User: What surface does this 63-residue minibinder cover on its target, a DUF1579 domain-containing protein from Alphaproteobacteria?

Target: MRSVALSLSAGLLSVLCSGAATAQAEPLAESLVGTWTCESREGENDVAMTLNYRRSDDWLIGEMKEDNGAALLDVWLDEGPNALVLRRILSYDATIEMTVVQESPTWLKLQGEMHHTLGSTAKVREEIRFTGTEAFHAVWEADSGDGWELILVRNCKRI

Starting binder: MSKVYIPLALARIFVYIIMSKKYGNVDKDLVREVFRPYDKDKDGLITYEDFIEAKDEVAELLQ

This is the structural model for those sequences.
Amino acid sequence: MRSVALSLSAGLLSVLCSGAATAQAEPLAESLVGTWTCESREGENDVAMTLNYRRSDDWLIGEMKEDNGAALLDVWLDEGPNALVLRRILSYDATIEMTVVQESPTWLKLQGEMHHTLGSTAKVREEIRFTGTEAFHAVWEADSGDGWELILVRNCKRI
Amino acid sequence: MSKVYIPLALARIFVYIIMSKKYGNVDKDLVREVFRPYDKDKDGLITYEDFIEAKDEVAELLQ
């Protein structure tokens, strides 16, 4: 039964190969690239806007447009292993920085902070879920220190 | 020029945080009731100007 002992050596090699291959997988955030029609529903009315993501070298840049200007500007930057960061500027004097804290083949979970120029800071989290290549929805929540509250849900379809 | 809009839920959260720092225990239902008349279109958005006005109204009620 000496062949069984040699089989354990092969197990060590497969662990090394698995780790390396997994570390090189393309980030799910690249699936945002393109143009989307997004809807936010609160109350009785849908609010529809256009969202565009493009890759510019190391930056994944997103813009949501209304009238003559963007309602938000996103920059995703991969700052190293386990350090994919989203920075967001909002038209109502708020900024967000979030890090991807969990990733699967079809969803991302982000956590971080939002700051308003009036001095308030809130914890924020966002979950982005893809349905194939043509749709995603994003759930955006904030915590004032007294529990998580829903801010909005955005449902987006690729144009 | 278009107006700047903010999600109603977020505006309430910001006011709650600001007022809790200043006054301590703030009733979230009080903040919610002050904001209720500002979402006239029922789309869950309010103007930035209305957000500031509602903030001042909450502050007055807490004094």
């Amino acid at each position: 039964m000496r062949s069984v002992a040699l089989s354990l050596s092969a197990g060590l090699l497969s662990v090394l190969c698995s780790g390396a291959a997994t570390a090189q997988a393309e980030p799910l955030a690249e699936s945002l690239v393109g143009t989307w029609t997004c809807e936010s529903r609160e109350g009785e009315n849908d609010v529809a806007m256009t969202l565009n993501y493009r890759r510019s070298d190391d930056w994944l840049i997103g813009e949501m447009k209304e009238d003559n200007g963007a309602a938000l500007l996103d920059v995703w930057l991969d700052e190293g292993p386990n350090a994919l960061v989203l920075r967001r500027i909002l038209s109502y004097d708020a900024t967000i920085e979030m890090t991807v804290v969990q990733e699967s083949p079809t969803w991302l979970k982000l956590q971080g902070e939002m700051h308003h120029t009036l001095g308030s800071t809130a914890k924020v989290r966002e979950e982005i879920r893809f349905t194939g290549t043509e749709a995603f929805h994003a759930v955006w929540e904030a915590d004032s220190g007294d529990g998580w509250e829903l801010i909005l849900v955005r449902n987006c379809k690729r144009i | 020029m278009s107006k700047v809009y903010i999600p109603l839920a977020l505006a309430r959260i910001f006011v709650y945080i600001i007022m809790s720092k200043k006054y301590g225990n703030v009733d979230k239902d009080l903040v919610r009731e002050v904001f209720r008349p500002y979402d006239k279109d029922k789309d869950g958005l309010i103007t930035y100007e209305d957000f500031i006005e509602a903030k001042d109204e909450v502050a007055e009620l807490l004094q």

Expert: It lies across strands and adjoining loops. Its first and third helices meet a largely nonpolar patch formed by target Y92, M114, H116, L118 and I151, while its second helix reaches acidic D146 and E149. All structures and binding effects here are computed estimates, still to be confirmed by experiment. Each mutant is compared with the parent sequence, the best design up to that point.

User: What do I18A and F51N together do to binding?

Expert: They are predicted to weaken it greatly. In the parent, binder I18 in the first helix rests against target L118 and S120, and F51 in the third helix against H116 and L118. The mutant has no reliable bound arrangement. Both substitutions remove nonpolar bulk around L118, a plausible cause, though neither can be blamed alone.

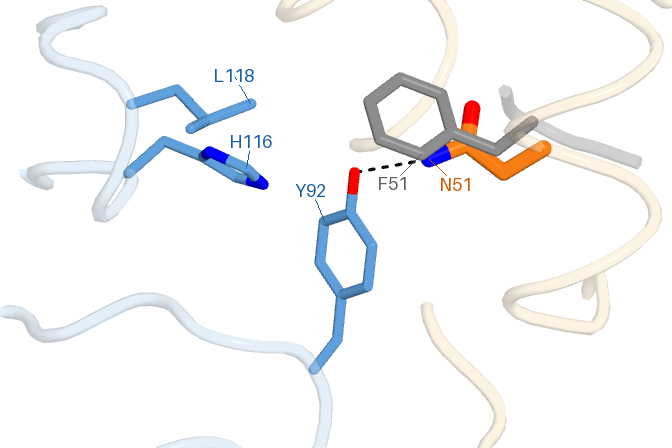
F51N near target Y92, H116 and L118, with the old side chain gray, the new one orange and target residues blue. These views use one predicted model apiece and draw its polar contacts as dashes; a bond that most other predictions lack is treated as absent in the text.

User: Would Y48L hurt the binder's grip on the target?

Expert: Yes, the predicted grip is far weaker. Binder Y48, in the third helix, lies against target Y92 and H116 and hydrogen-bonds to D93 and H116. Leucine has neither the ring nor the hydroxyl, which probably explains why the model cannot place this mutant with confidence.

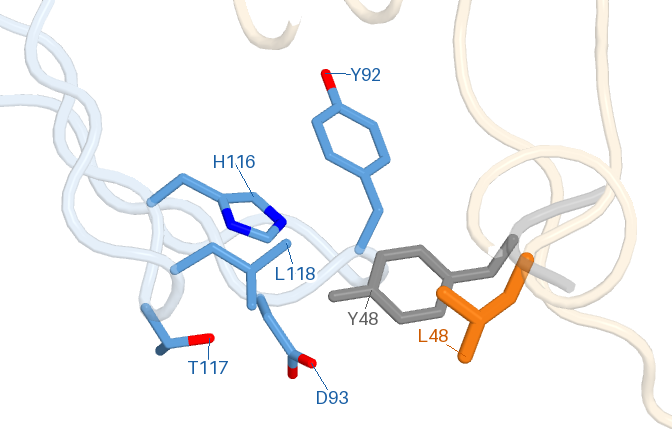
Y48L overlaid on the parent's pose, near target Y92, D93, H116 and L118.

User: Is the F51Q and K55M double mutant a weaker or stronger partner?

Expert: Much weaker, the prediction suggests. Binder F51 and K55, a helical turn apart, both touch target L118 in the parent, and the mutant finds no convincing fit. Polar glutamine may cover that leucine poorly, but K55M could also contribute.

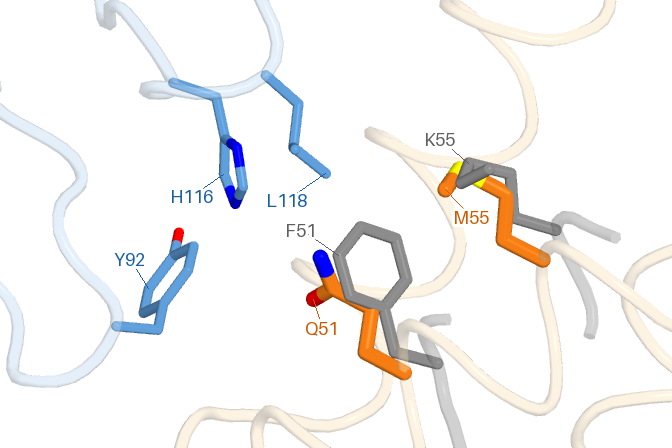
F51Q and K55M near target Y92, H116 and L118.

User: Does combining I18L and L45W sacrifice binding strength?

Expert: No, predicted strength improves. Binder L45, on the second strand, touches only target V47, whereas tryptophan also reaches E66, A70 and L152. L18 only grazes L118 and S120, but binder F14 gains packing and a backbone hydrogen bond with target S120. The broad tryptophan ring is a likely source of the gain, although its effect is not isolated. Both substitutions enter the parent sequence.

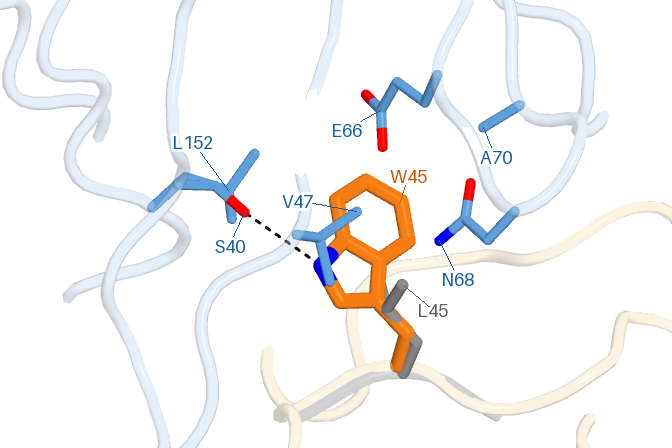
L45W near target V47, E66, A70 and L152.

User: Is binding gained or reduced with R32E and D41G?

Expert: Neither; predicted binding is about the same. Binder R32, in the second helix, has a salt bridge to target E149, while glutamate makes no lasting contact. In the binder's loop, G41 loses the backbone hydrogen bond that D41 makes to target N45. Both links seem dispensable, and the parent stays as it is.

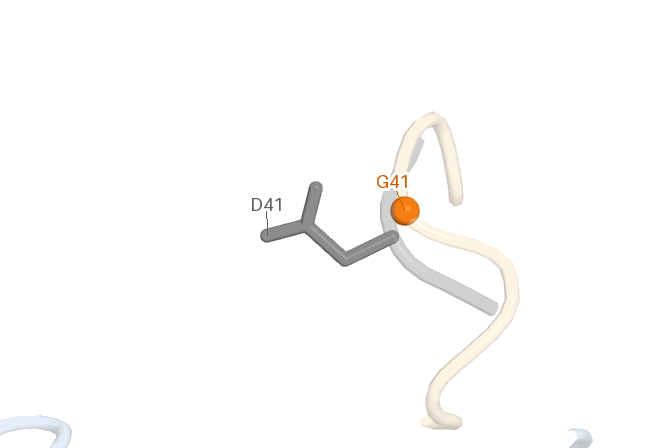
D41G, with no target residue close enough to draw.

User: Pick the right word for K3P's binding: stronger or weaker?

Expert: Neither; the two are predicted to be about equal. Binder K3, in the N-terminal loop, only brushes target N68 and G69, and proline still brushes N68, so there is apparently little to lose. The parent keeps K3.

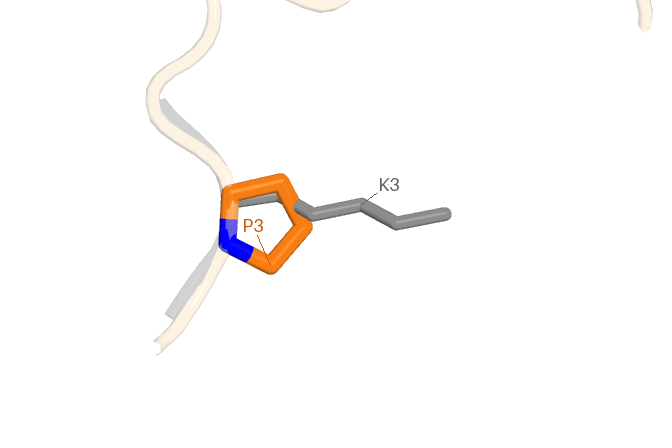
K3P, with no target residue near enough to show.

User: What does F51L do to binding?

Expert: It weakens predicted binding. Leucine hardly reaches target H116 and L118, which phenylalanine covers. Binder F14 also loses contact with target A94, and binder Y48 stops packing against D93. Since leucine is hydrophobic too, the ring's size and flat shape probably matter.

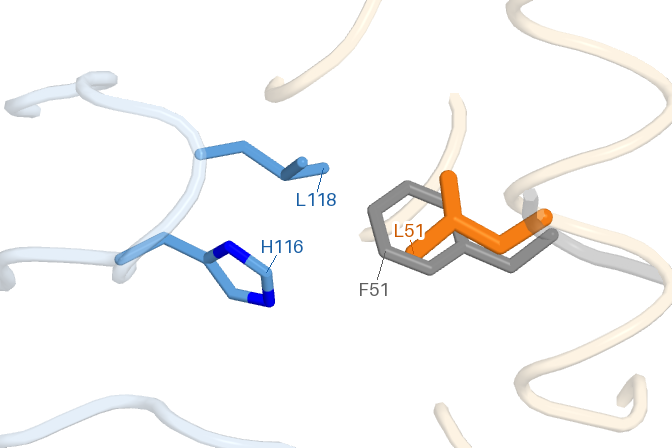
F51L beside target H116 and L118.

User: Would I17F hurt the binder's grip?

Expert: No, the modelled grip holds steady. In the first helix, binder I17 touches target S120, A122 and S144; phenylalanine leaves S120 and adds D143 and G145. Binder R12 gains a salt bridge to target E149 as K28 loses its own, and binder Y16 leaves S144. These exchanges seem to balance, and I17F is not adopted.

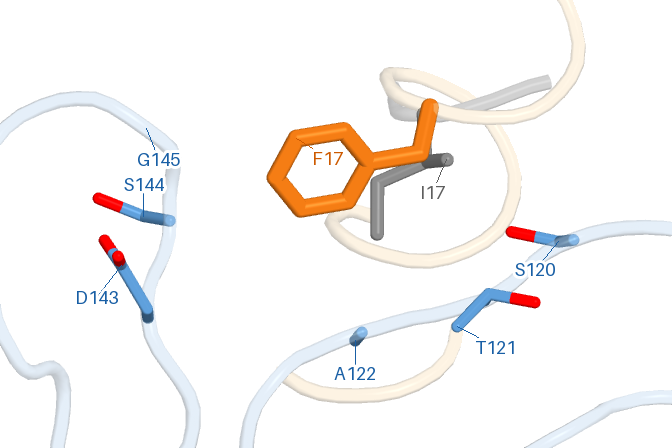
I17F among target S120, A122, D143, S144 and G145.

User: Do F14Y and D41E make a weaker or stronger partner?

Expert: Apparently neither, by the prediction. At binder position 14 in the first helix, tyrosine keeps target M114, H116 and S120, trades A94 for L118 and hydrogen-bonds to the S120 backbone. Binder E41 preserves the backbone bond to target N45. Elsewhere, contacts with target W140 and A142 appear, while binder V4 and I6 leave Y92. With no net benefit, the parent is unchanged.

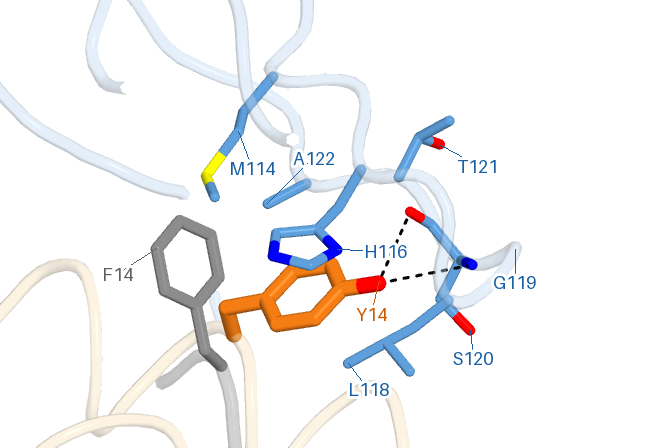
F14Y near target M114, H116, L118 and S120.

User: Does R12F sacrifice binding strength?

Expert: Yes, a great deal of predicted strength is lost. Binder R12, in the first helix, makes only glancing contact with target E149, yet the mutant has no dependable docked position. A positive charge may suit this acidic edge, but so faint a contact does not explain so large a loss.

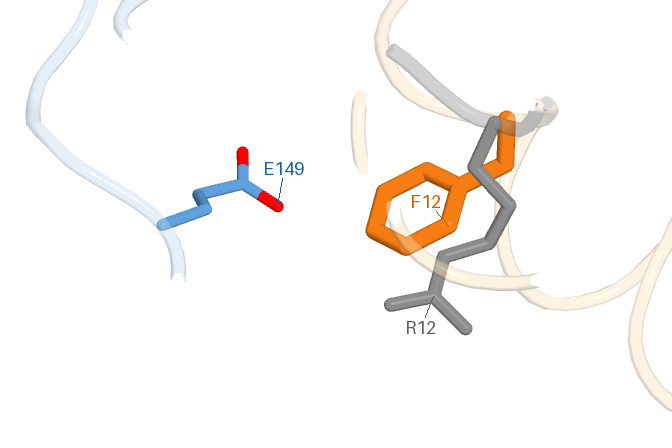
R12F overlaid on the parent's pose, beside target E149.

User: Is binding gained or reduced with K42H?

Expert: Neither; computed binding is essentially unchanged. Binder K42, in a loop, forms a backbone-to-backbone hydrogen bond with target E44. Histidine keeps it, adds another to N45 and leans on E44, while binder R32 loses its salt bridge to E149. Backbone bonding plausibly tolerates a different side chain. The parent retains K42.

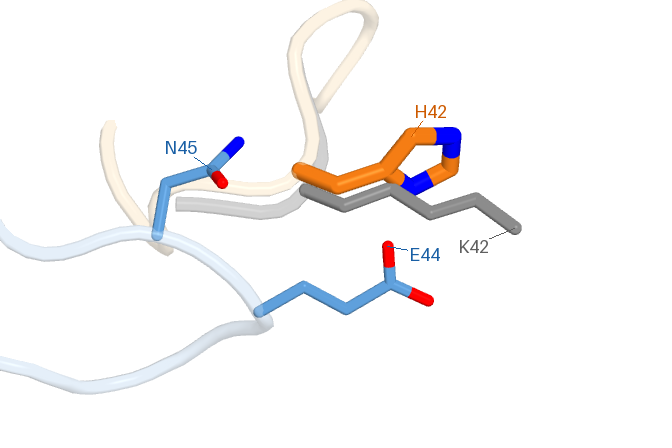
K42H beside target E44 and N45.

User: Which word fits I17N's binding: stronger or weaker?

Expert: Stronger, as predicted. Asparagine gives up isoleucine's packing against target S120, A122 and S144 and hydrogen-bonds to the backbone of T121. Binder R12 gains a salt bridge to E149 and K28 a bond to the S144 backbone, but both also appear with I17F. The amide's bond to T121 is therefore the likelier explanation. N17 joins the parent sequence.

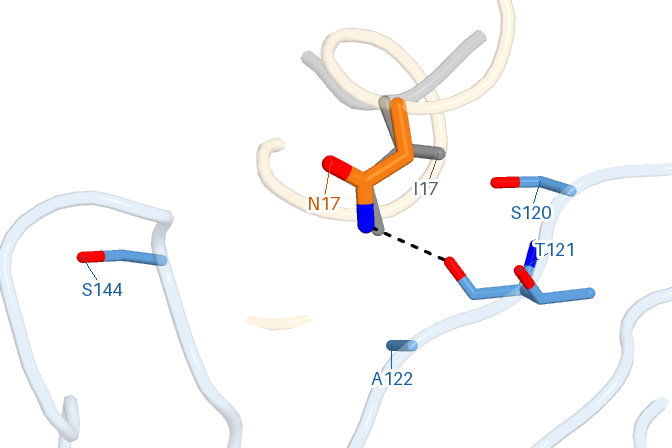
I17N near target S120, T121, A122 and S144.

User: What does F51I do to binding?

Expert: It sharply weakens predicted binding. The parent's ring covers target H116 and L118, whereas the mutant settles into no trustworthy pose. Like leucine, isoleucine lacks the ring, and its branch near the backbone may suit the helix less well, which could explain the larger loss.

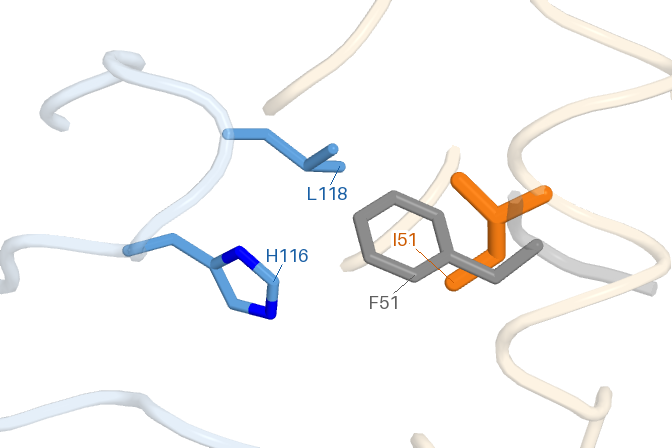
F51I beside target H116 and L118.

User: Would I6M hurt the binder's grip?

Expert: No, binding is expected to hold steady. Binder I6, on the first strand, sits against target Y92, and methionine does the same. Either nonpolar side chain seems to serve, and the parent keeps I6.

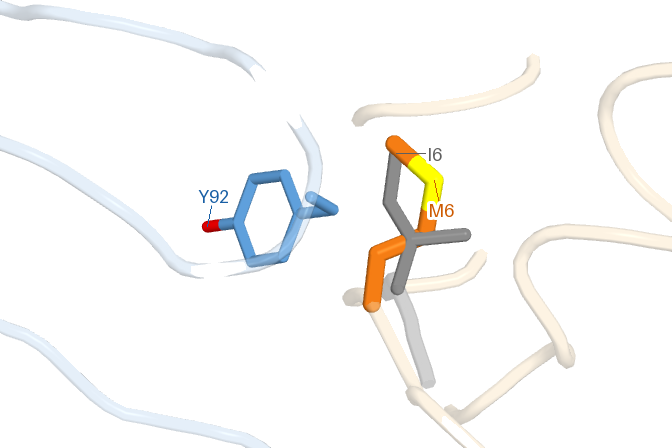
I6M beside target Y92.

User: Is the I6R mutant a weaker or stronger partner?

Expert: Far weaker, according to the model. Arginine still touches target Y92, but binder V4 loses that residue, I13 shifts from S144 to A142, and F14 loses its backbone bond to S120. Binder K28 regains a salt bridge to E149. Since methionine is tolerated, the charge may be what unsettles the interface.

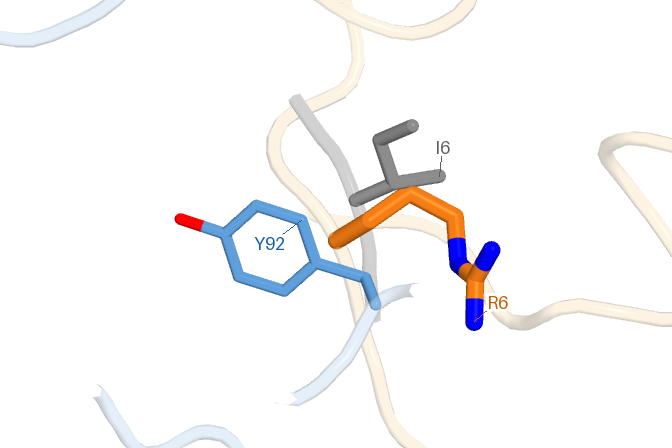
I6R beside target Y92.

User: Does F14L sacrifice binding strength?

Expert: No, predicted strength improves. Leucine keeps the contacts with target M114, H116 and S120, including the backbone hydrogen bond, and gives up A94. Binder I13 gains target A142, while W45 loses V47. A smaller side chain may seat the helix better, though the contacts alone do not settle this. L14 is carried forward.

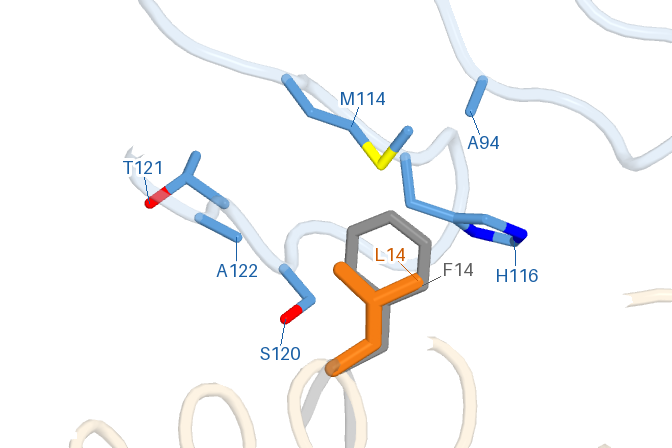
F14L near target A94, M114, H116 and S120.

User: Which design comes out best overall?

Expert: The one carrying F14L, I17N, I18L and L45W. It is predicted to bind far better than the starting design, with a confidently modelled interface.

Final binder: MSKVYIPLALARILVYNLMSKKYGNVDKDLVREVFRPYDKDKDGWITYEDFIEAKDEVAELLQ

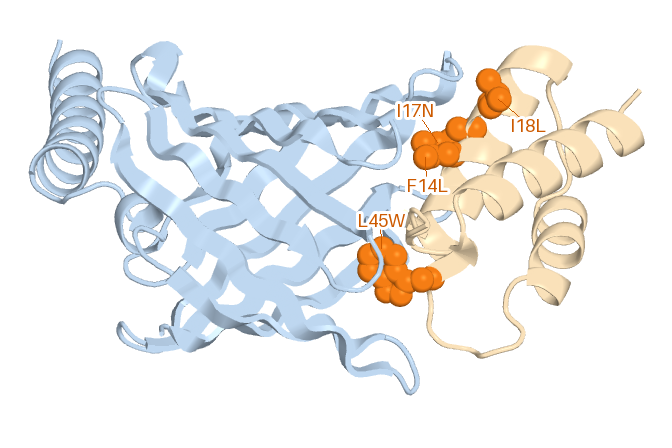
The final complex, with the target pale blue, the binder pale orange and side chains that differ from the start as orange spheres.

User: What does this target want from a binder?

Expert: The predictions favor aromatic side chains on the third helix: binder Y48 to pack against target Y92 and bond with D93 and H116, and F51 to cover H116 and L118. On the first helix, they favor leucine at 14 against target M114 and H116, asparagine at 17 to bond with the T121 backbone, and arginine at 12 near E149. Tryptophan at binder position 45, over target A70 and L152, is favored in combination with L18.

Binder position 6 appears to need a nonpolar side chain against target Y92, while positions 3, 32, 41 and 42 tolerate the substitutions tried. The predictions argue against replacing the rings at 48 or 51, even with aliphatic side chains, and against arginine at 6 or phenylalanine at 12.